The target is the HPt domain-containing protein from Collinsella sp. An2; the sequence shown may be one domain of it.

Target sequence: MSDRRRKPVDRAACEAAGIDVDEVLGRVLGREDVVERLFAAYLHDESVTKLGDALETGDLNAAERAAHALKGVSSNLAMETLSQMAVETLALVRAGDVKGARRLYPTLLDAHGRVVAAIS

Starting binder, a minibinder of 78 residues: GEIVIELPNGSKIYIYREEDGTYVAELEFEEAEREVEDEDNDIEGLAIAILYILMKMDNDGSIEEFYRKIQKLLEKLQ

Computed backbone of the complex, before any changes:
């Protein structure tokens, strides 16, 4: 029976992936165990996948909702590179620029992958 | 029993306990798939699920402030 305890925060890996660990720690009263749980929750977040699916089908309402959710969570978890990509994607989607958002998606997915590798 | 938290923008967070004892927090709309898979059934895990939902709503409030409020409210459920 597995212990569901999360991995301790790897500060070096997180900082290399563009996560400002001190900032997110400050937001949860210095509780590293809370940061670990929030990062674990991010591993199950579907916003990046939903964004990709919405952009593939041209569903701009779904793309806006997914990009907005991703912007919110990535900004609050101090995932700076990913947050910037989500902000840019949201702006393109709101402007109706599906092609621009599609071109940016591989870069966003790469930033997401680096975050996932750092917090896994 | 189910608890409902109504947010300023009209959105609702539904909080309930499944038959296996797992606490679940769901946002009313398409983001309702946020839940804590913490098998400890601890009140902190529920607070974290709620906080995660609030972070996705891109609010201007400090998540520290929301975290404190959620913990205080959940203590009343004891």

Every structure and every binding outcome below is computed, the outcomes being predictions drawn from scores of modelled interfaces; none is a measurement.

The first mutant carries three substitutions in the starting binder, which serves as the first working design: E30V in a loop, E44R in helix 1 and E64A in helix 2. The entry for this mutant lists its predicted effect on binding as strongly unfavorable, and the working design stays as it is. The model finds no dependable placement for the mutant, so only the old contacts can be read. Binder Glu44 forms a salt bridge with target Arg31, and binder Glu64 lies against target Arg27 and Leu29, with a backbone-to-backbone hydrogen bond to Arg27. Binder Glu30 has no steady contact. A likely contributor is E44R, which would set an arginine against an arginine, though the three changes are not separated.

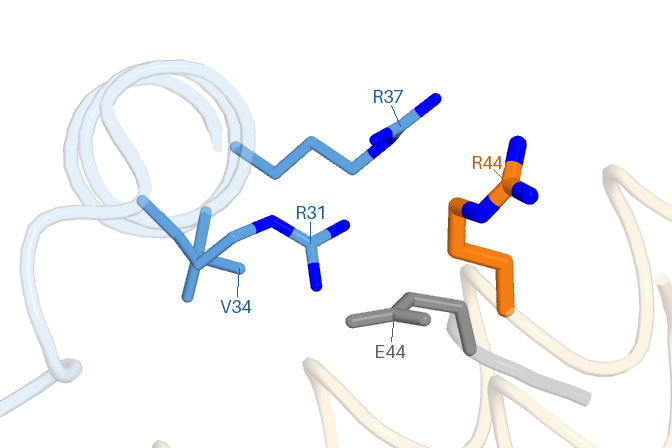
Close-up of E44R, with the old side chain in gray, the new one in orange, and the target's Arg31, Val34 and Arg37 in blue. Here and below, any dashes link polar atoms that lie close in one sampled model; some don't hold up in repeat predictions, and the text doesn't count them.

The second mutant combines Y52K in helix 1 with E64H in helix 2. The annotation reads that the pair makes the binder bind the target much worse, as predicted, and the working design is kept. Again the modelled pose is not reliable. In the working design, binder Tyr52 sits among target Leu38, Ala41, Tyr42, Asp45 and Val73 and hydrogen-bonds to Asp45. Lysine could still attract Asp45, but it has no aromatic ring to offer the largely nonpolar surroundings, which may be part of the cost. E64H comes along with it, so the blame cannot be assigned.

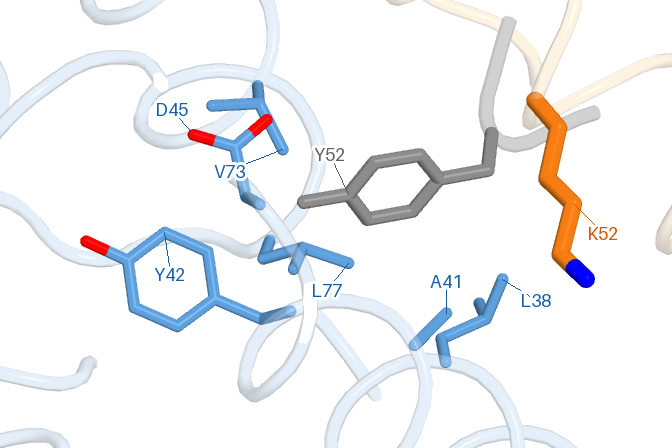
Close-up of Y52K, showing the target's Leu38, Ala41, Tyr42, Asp45, Val73 and Leu77.

The third mutant brings G61L in a loop together with E64K and Y67F in helix 2. When the three are introduced into the working design, predicted binding to the target improves, and all three are carried forward. Binder Tyr67 touches only target Val34; Phe67 reaches Val28, Leu29 and Val34. Lys64 still lies against target Arg27 and Leu29 but gives up the backbone hydrogen bond to Arg27. Residue 61 has no steady contact before or after. Losing a polar hydroxyl beside nonpolar target residues plausibly helps at position 67, but the gain belongs to the set. Nearby, binder Met55 shifts from target Val73 toward Leu38 and gains a backbone-to-backbone hydrogen bond with Val73.

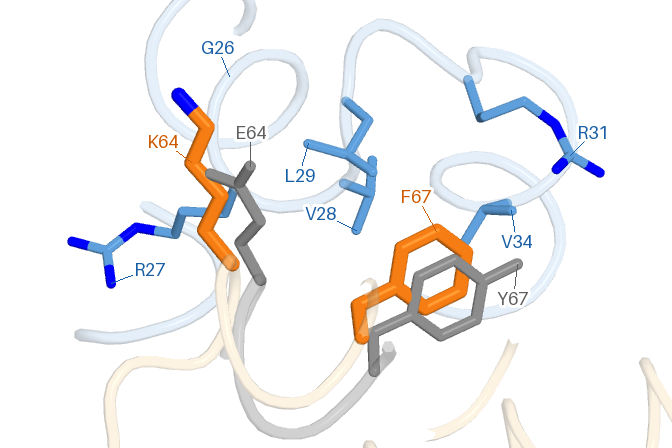
Close-up of Y67F and E64K, showing the target's Gly26, Arg27, Val28, Leu29, Arg31 and Val34.

The next mutant has D42R in a loop, M55R in helix 1 and F67W in helix 2. Following these substitutions, the binder is predicted to bind the target about as strongly as before, so the working design is unchanged. The modelled pose is different, which makes residue-by-residue comparison loose. Binder Asp42 loses its salt bridge with target Arg37, as arginine carries the wrong charge for it. Arg55 gains a salt bridge with target Asp45 and rests on Ala69 and Val73, while Trp67 moves to Arg27 and hydrogen-bonds to Asn76. The new contacts may offset the lost ones.

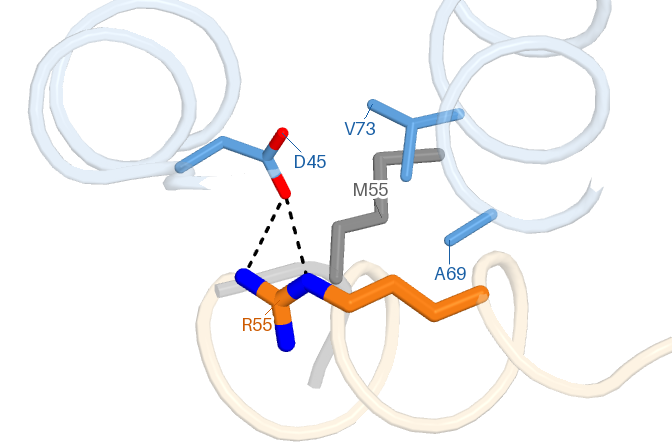
Close-up of M55R, with the old binder laid onto the new pose and the target's Asp45, Ala69 and Val73 drawn.

Another mutant joins E37D in strand 4 to M55L and K56A in helix 1. Binding to the target after these substitutions: greatly reduced, by prediction, and the working design stands. No trustworthy pose emerges. In the working design, binder Lys56 pairs with target Asp45 and leans on Val73, while Met55 covers Leu38, Asn76 and Leu77. Glu37 has no steady target contact. Alanine has no charge with which to hold Asp45, a probable part of the loss, although M55L changes the neighbouring contact at the same time.

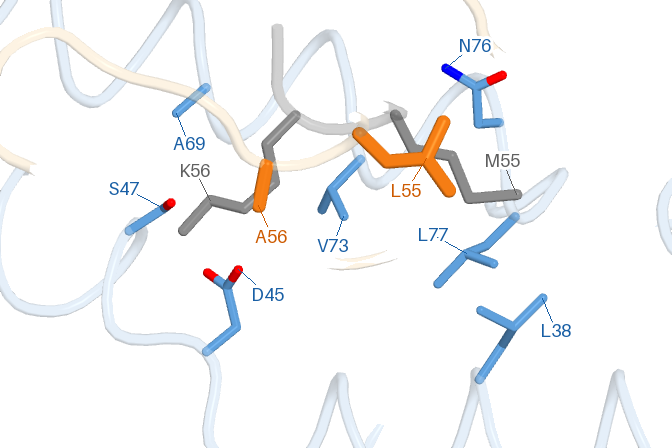
Close-up of M55L and K56A, showing the target's Leu38, Asp45, Ser47, Ala69, Val73, Asn76 and Leu77.

One substitution, I63V in helix 2, makes up the next mutant. The entry for I63V lists its predicted effect on binding as essentially null, and isoleucine is retained. Binder Ile63 makes only slight contact with target Arg27 and Asn76; Val63 sits more firmly against both. Elsewhere, binder Asn59 gains a hydrogen bond to target His68, while Met55 loses its backbone hydrogen bond with Val73. The two side chains are both branched and nonpolar, so a small effect is reasonable.

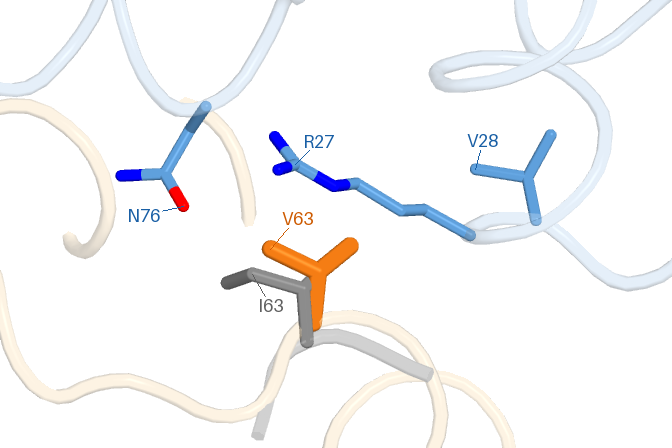
Close-up of I63V, showing the target's Arg27, Val28 and Asn76.

Q71M, in helix 2, is also tested alone. The annotation reads that Q71M makes the binder bind the target better, as predicted, and Met71 enters the working design. Before and after, residue 71 only grazes target Arg31. The listed contacts therefore do not explain the gain, but since nothing else is changed, the predicted improvement does belong to this substitution.

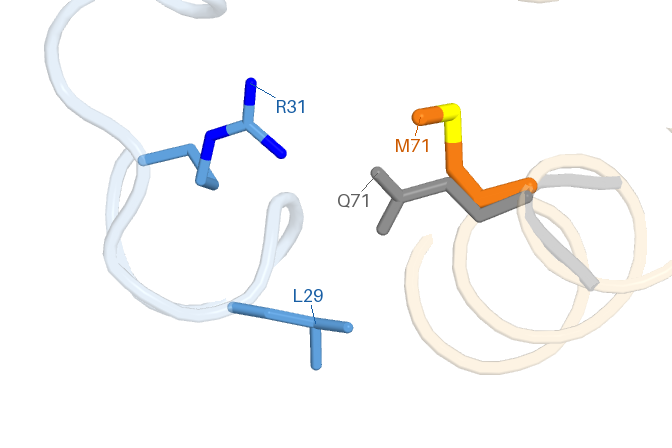
Close-up of Q71M, showing the target's Leu29 and Arg31.

The following mutant pairs E37V in strand 4 with I48A in helix 1. When both are introduced into the working design, predicted binding to the target improves, and both are carried forward. Binder Ile48 touches target Val34, Arg37 and Leu38; Ala48 keeps Arg37 and Leu38 only. Around it, binder Asp40 gains a salt bridge with Arg37, Glu44 comes to rest on Val34, and Asp58 gains a hydrogen bond to His68. The smaller alanine may leave room for neighbours to settle closer. Residue 37 has no steady target contact either way, and the two substitutions are not told apart.

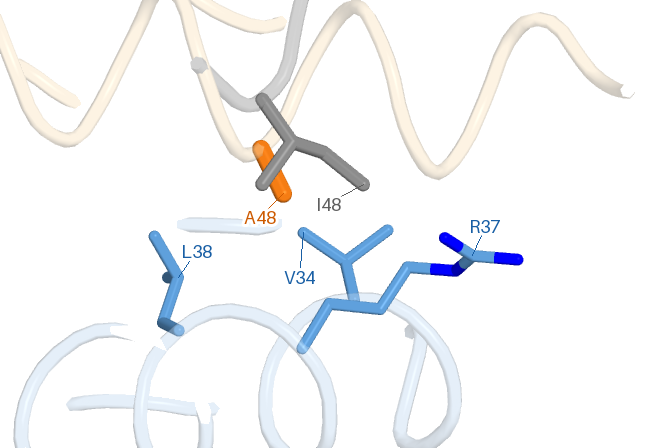
Close-up of I48A, showing the target's Val34, Arg37 and Leu38.

Next come E18D in strand 2 and M55A in helix 1. Following these substitutions, the binder is predicted to bind the target more weakly, and the working design is kept. Binder Met55 covers target Leu38, Val73, Asn76 and Leu77. Ala55 retains side-chain contact with Asn76 alone, though its backbone now hydrogen-bonds to Val73 and Asn76, and binder Tyr52 reaches Leu77. Residue 18 makes no steady target contact. The shorter side chain probably leaves nonpolar target surface uncovered, which the added hydrogen bonds do not appear to repay.

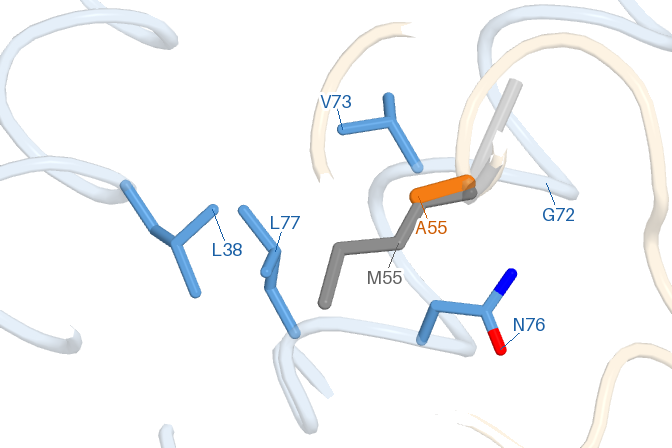
Close-up of M55A made alongside E18D, showing the target's Leu38, Gly72, Val73, Asn76 and Leu77.

M55A appears again, now with E31N in a loop and I43L in helix 1. Binding to the target after these substitutions: reduced, by prediction, and Met55 remains. The contacts at position 55 change just as in the previous mutant. Here binder Asp58 also loses its contact and hydrogen bond with target His68, and Arg68 leaves Leu29. Residues 31 and 43 have no steady target contact. M55A is the substitution common to both weaker mutants, so the lost methionine is a reasonable suspect, though neither tests it alone.

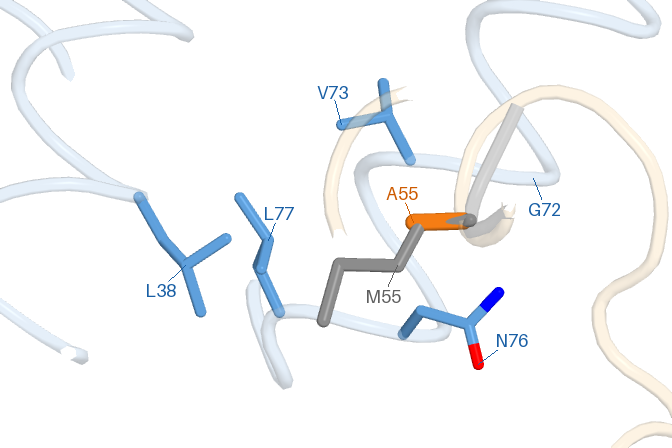
Close-up of M55A made alongside E31N and I43L, showing the target's Leu38, Gly72, Val73, Asn76 and Leu77.

Two helix 1 substitutions, L51F and K56E, form the next mutant. The entry for the pair lists its predicted effect on binding as strongly unfavorable, and neither is kept. Binder Lys56 forms a salt bridge with target Asp45; Glu56 places a like charge near it, while still touching Val73. Leu51 sits on Leu38, whereas Phe51 turns up against Val28. Binder Ile63 also loses Asn76. Repulsion between Glu56 and Asp45 is a likely part of the loss, but L51F may share in it.

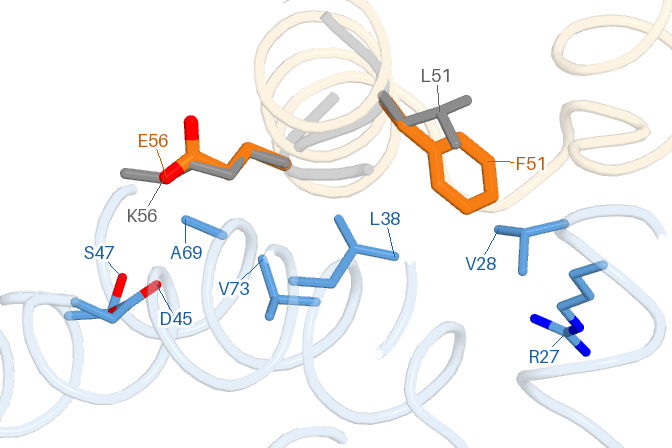
Close-up of K56E and L51F, showing the target's Arg27, Val28, Leu38, Asp45, Ser47, Ala69 and Val73.

The next mutant holds E39Q and D40F, both in strand 4, and M71L in helix 2. The annotation reads that the three make the binder bind the target worse, as predicted, and the working design is unchanged. Binder Asp40 has a salt bridge with target Arg37, and Phe40 has no steady contact. Glu39 loses a faint touch on Met1, while Leu71 stays at the edge, lightly meeting Leu29 and Arg31. Phenylalanine carries no charge to pair with Arg37, which may matter most here, but the set leaves that open.

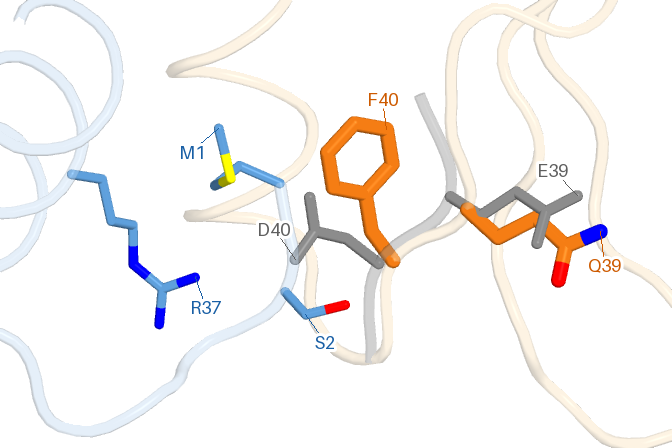
Close-up of D40F and E39Q, showing the target's Met1, Ser2 and Arg37.

Y52W in helix 1 and K64G in helix 2 are now combined. When they are introduced into the working design, predicted binding to the target declines, so Tyr52 and Lys64 stay. Trp52 keeps all five of the tyrosine's target neighbours, Leu38, Ala41, Tyr42, Asp45 and Val73, but loses the hydrogen bond to Asp45. Gly64, with no side chain to speak of, drops Leu29 and only brushes Arg27. Binder Asp60 gains a salt bridge with target Lys71, and Glu44 comes up against Asp33. The lost hydrogen bond and lost side chain may outweigh the new pairing.

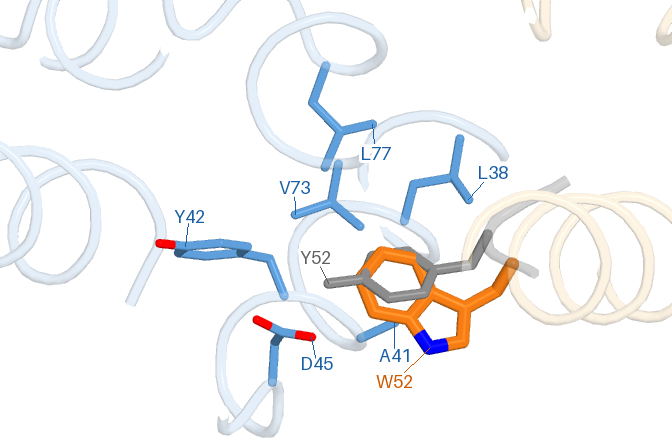
Close-up of Y52W, showing the target's Leu38, Ala41, Tyr42, Asp45, Val73 and Leu77.

Another mutant carries M55L in helix 1 with K64D and F67Y in helix 2. Following these substitutions, the binder is predicted to bind the target much more weakly, and the working design is retained. Leu55 touches target Asn76 and Leu77 but no longer Leu38 or Val73. Asp64 keeps Arg27 and loses Leu29. Tyr67 keeps the phenylalanine's neighbours, Val28, Leu29, Arg31 and Val34, and even adds a hydrogen bond to Arg31. Binder Asp58 loses His68. The reduced nonpolar contact at position 55 may contribute, but the size of the drop is not fully explained.

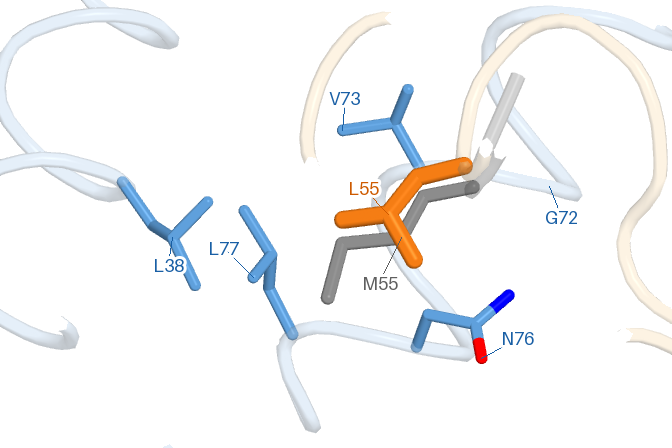
Close-up of M55L, showing the target's Leu38, Gly72, Val73, Asn76 and Leu77.

The next pair is E39D in strand 4 and N41Y in the loop after it. Binding to the target after these substitutions: reduced, by prediction, and both original residues stay. Binder Glu39 lightly touches target Met1, and Asn41 lightly touches Met1 and Ser2; Asp39 and Tyr41 hold neither steadily. Such slight contacts are a thin explanation for the decline, and the two changes are not separated.

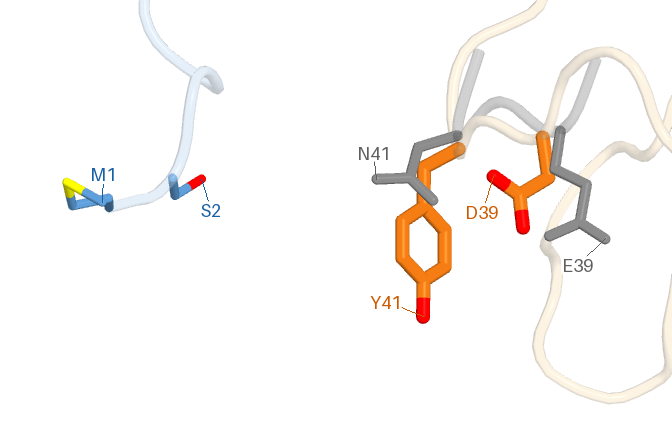
Close-up of E39D and N41Y, showing the target's Met1 and Ser2.

A further mutant sets E39S and D40N in strand 4 beside F67V in helix 2. The entry for the three lists its predicted effect on binding as strongly unfavorable, and the working design is not altered. Asn40 loses the salt bridge with target Arg37. Val67 keeps Val28 and Leu29 but lets go of Arg31 and Val34. Ser39 loses the faint touch on Met1, and binder Glu44, Asp58 and Ile63 lose contacts with Val34, His68 and Asn76. Losing both a charge and an aromatic ring is a plausible cause, with the shares unknown.

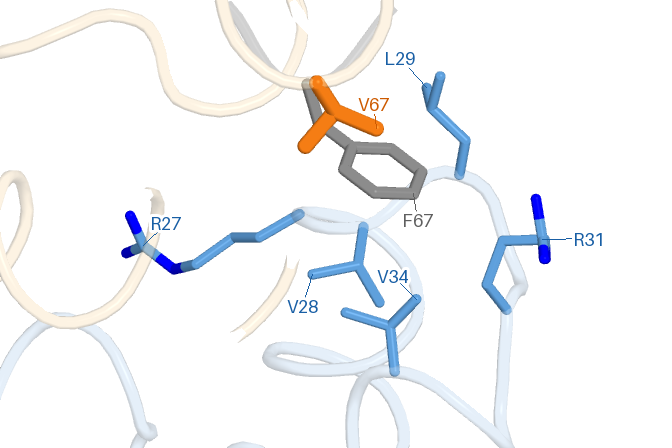
Close-up of F67V, showing the target's Arg27, Val28, Leu29, Arg31 and Val34.

The best design overall is therefore the one holding E37V, I48A, G61L, E64K, Y67F and Q71M, predicted to bind far better than the starting binder.

Best design: GEIVIELPNGSKIYIYREEDGTYVAELEFEEAEREVVDEDNDIEGLAAAILYILMKMDNDLSIKEFFRKIMKLLEKLQ

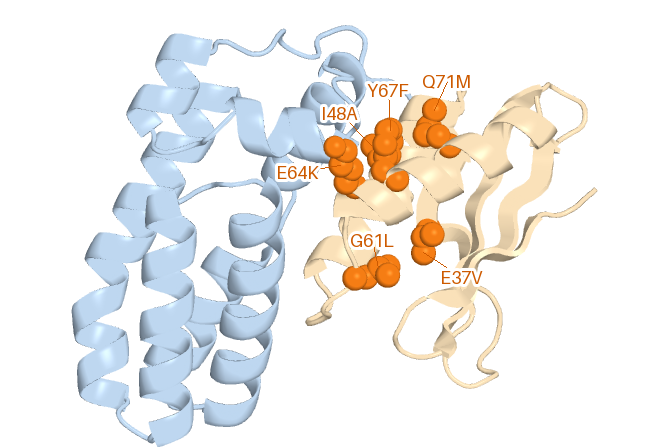
The whole final complex, with the target in pale blue, the binder in pale orange, and the side chains that differ from the start as orange spheres.

What the predictions favor for this target is a nonpolar core ringed by matched charges. At the core, binder Tyr52 supplies an aromatic ring and a hydrogen bond to target Asp45; the sets containing lysine or tryptophan there fare worse. Binder Met55 wants to stay long and nonpolar: alanine appears in two weaker sets and leucine in two much weaker ones, while arginine is tolerated only in a shifted pose with other changes. Phenylalanine suits position 67, against target Val28, Leu29, Arg31 and Val34, though its benefit over tyrosine is never isolated. Leu51 covers Leu38, and position 63 accepts isoleucine or valine about equally.

Around that core, acids at binder positions 40 and 42 face target Arg37, Glu44 faces Arg31, and Lys56 faces Asp45. Removing or reversing the charge at 40, 44 or 56 occurs only in sets predicted to do worse, whereas D42R sits in a set that breaks even in a different pose. Lysine at 64 and alanine at 48 belong to improved sets, so their own shares remain uncertain. Methionine at 71 is favored over glutamine on its own evidence, for reasons the contacts do not show. The things to avoid are like charges facing each other, shortened side chains at position 55, and the assumption that an added hydrogen bond makes up for lost nonpolar cover.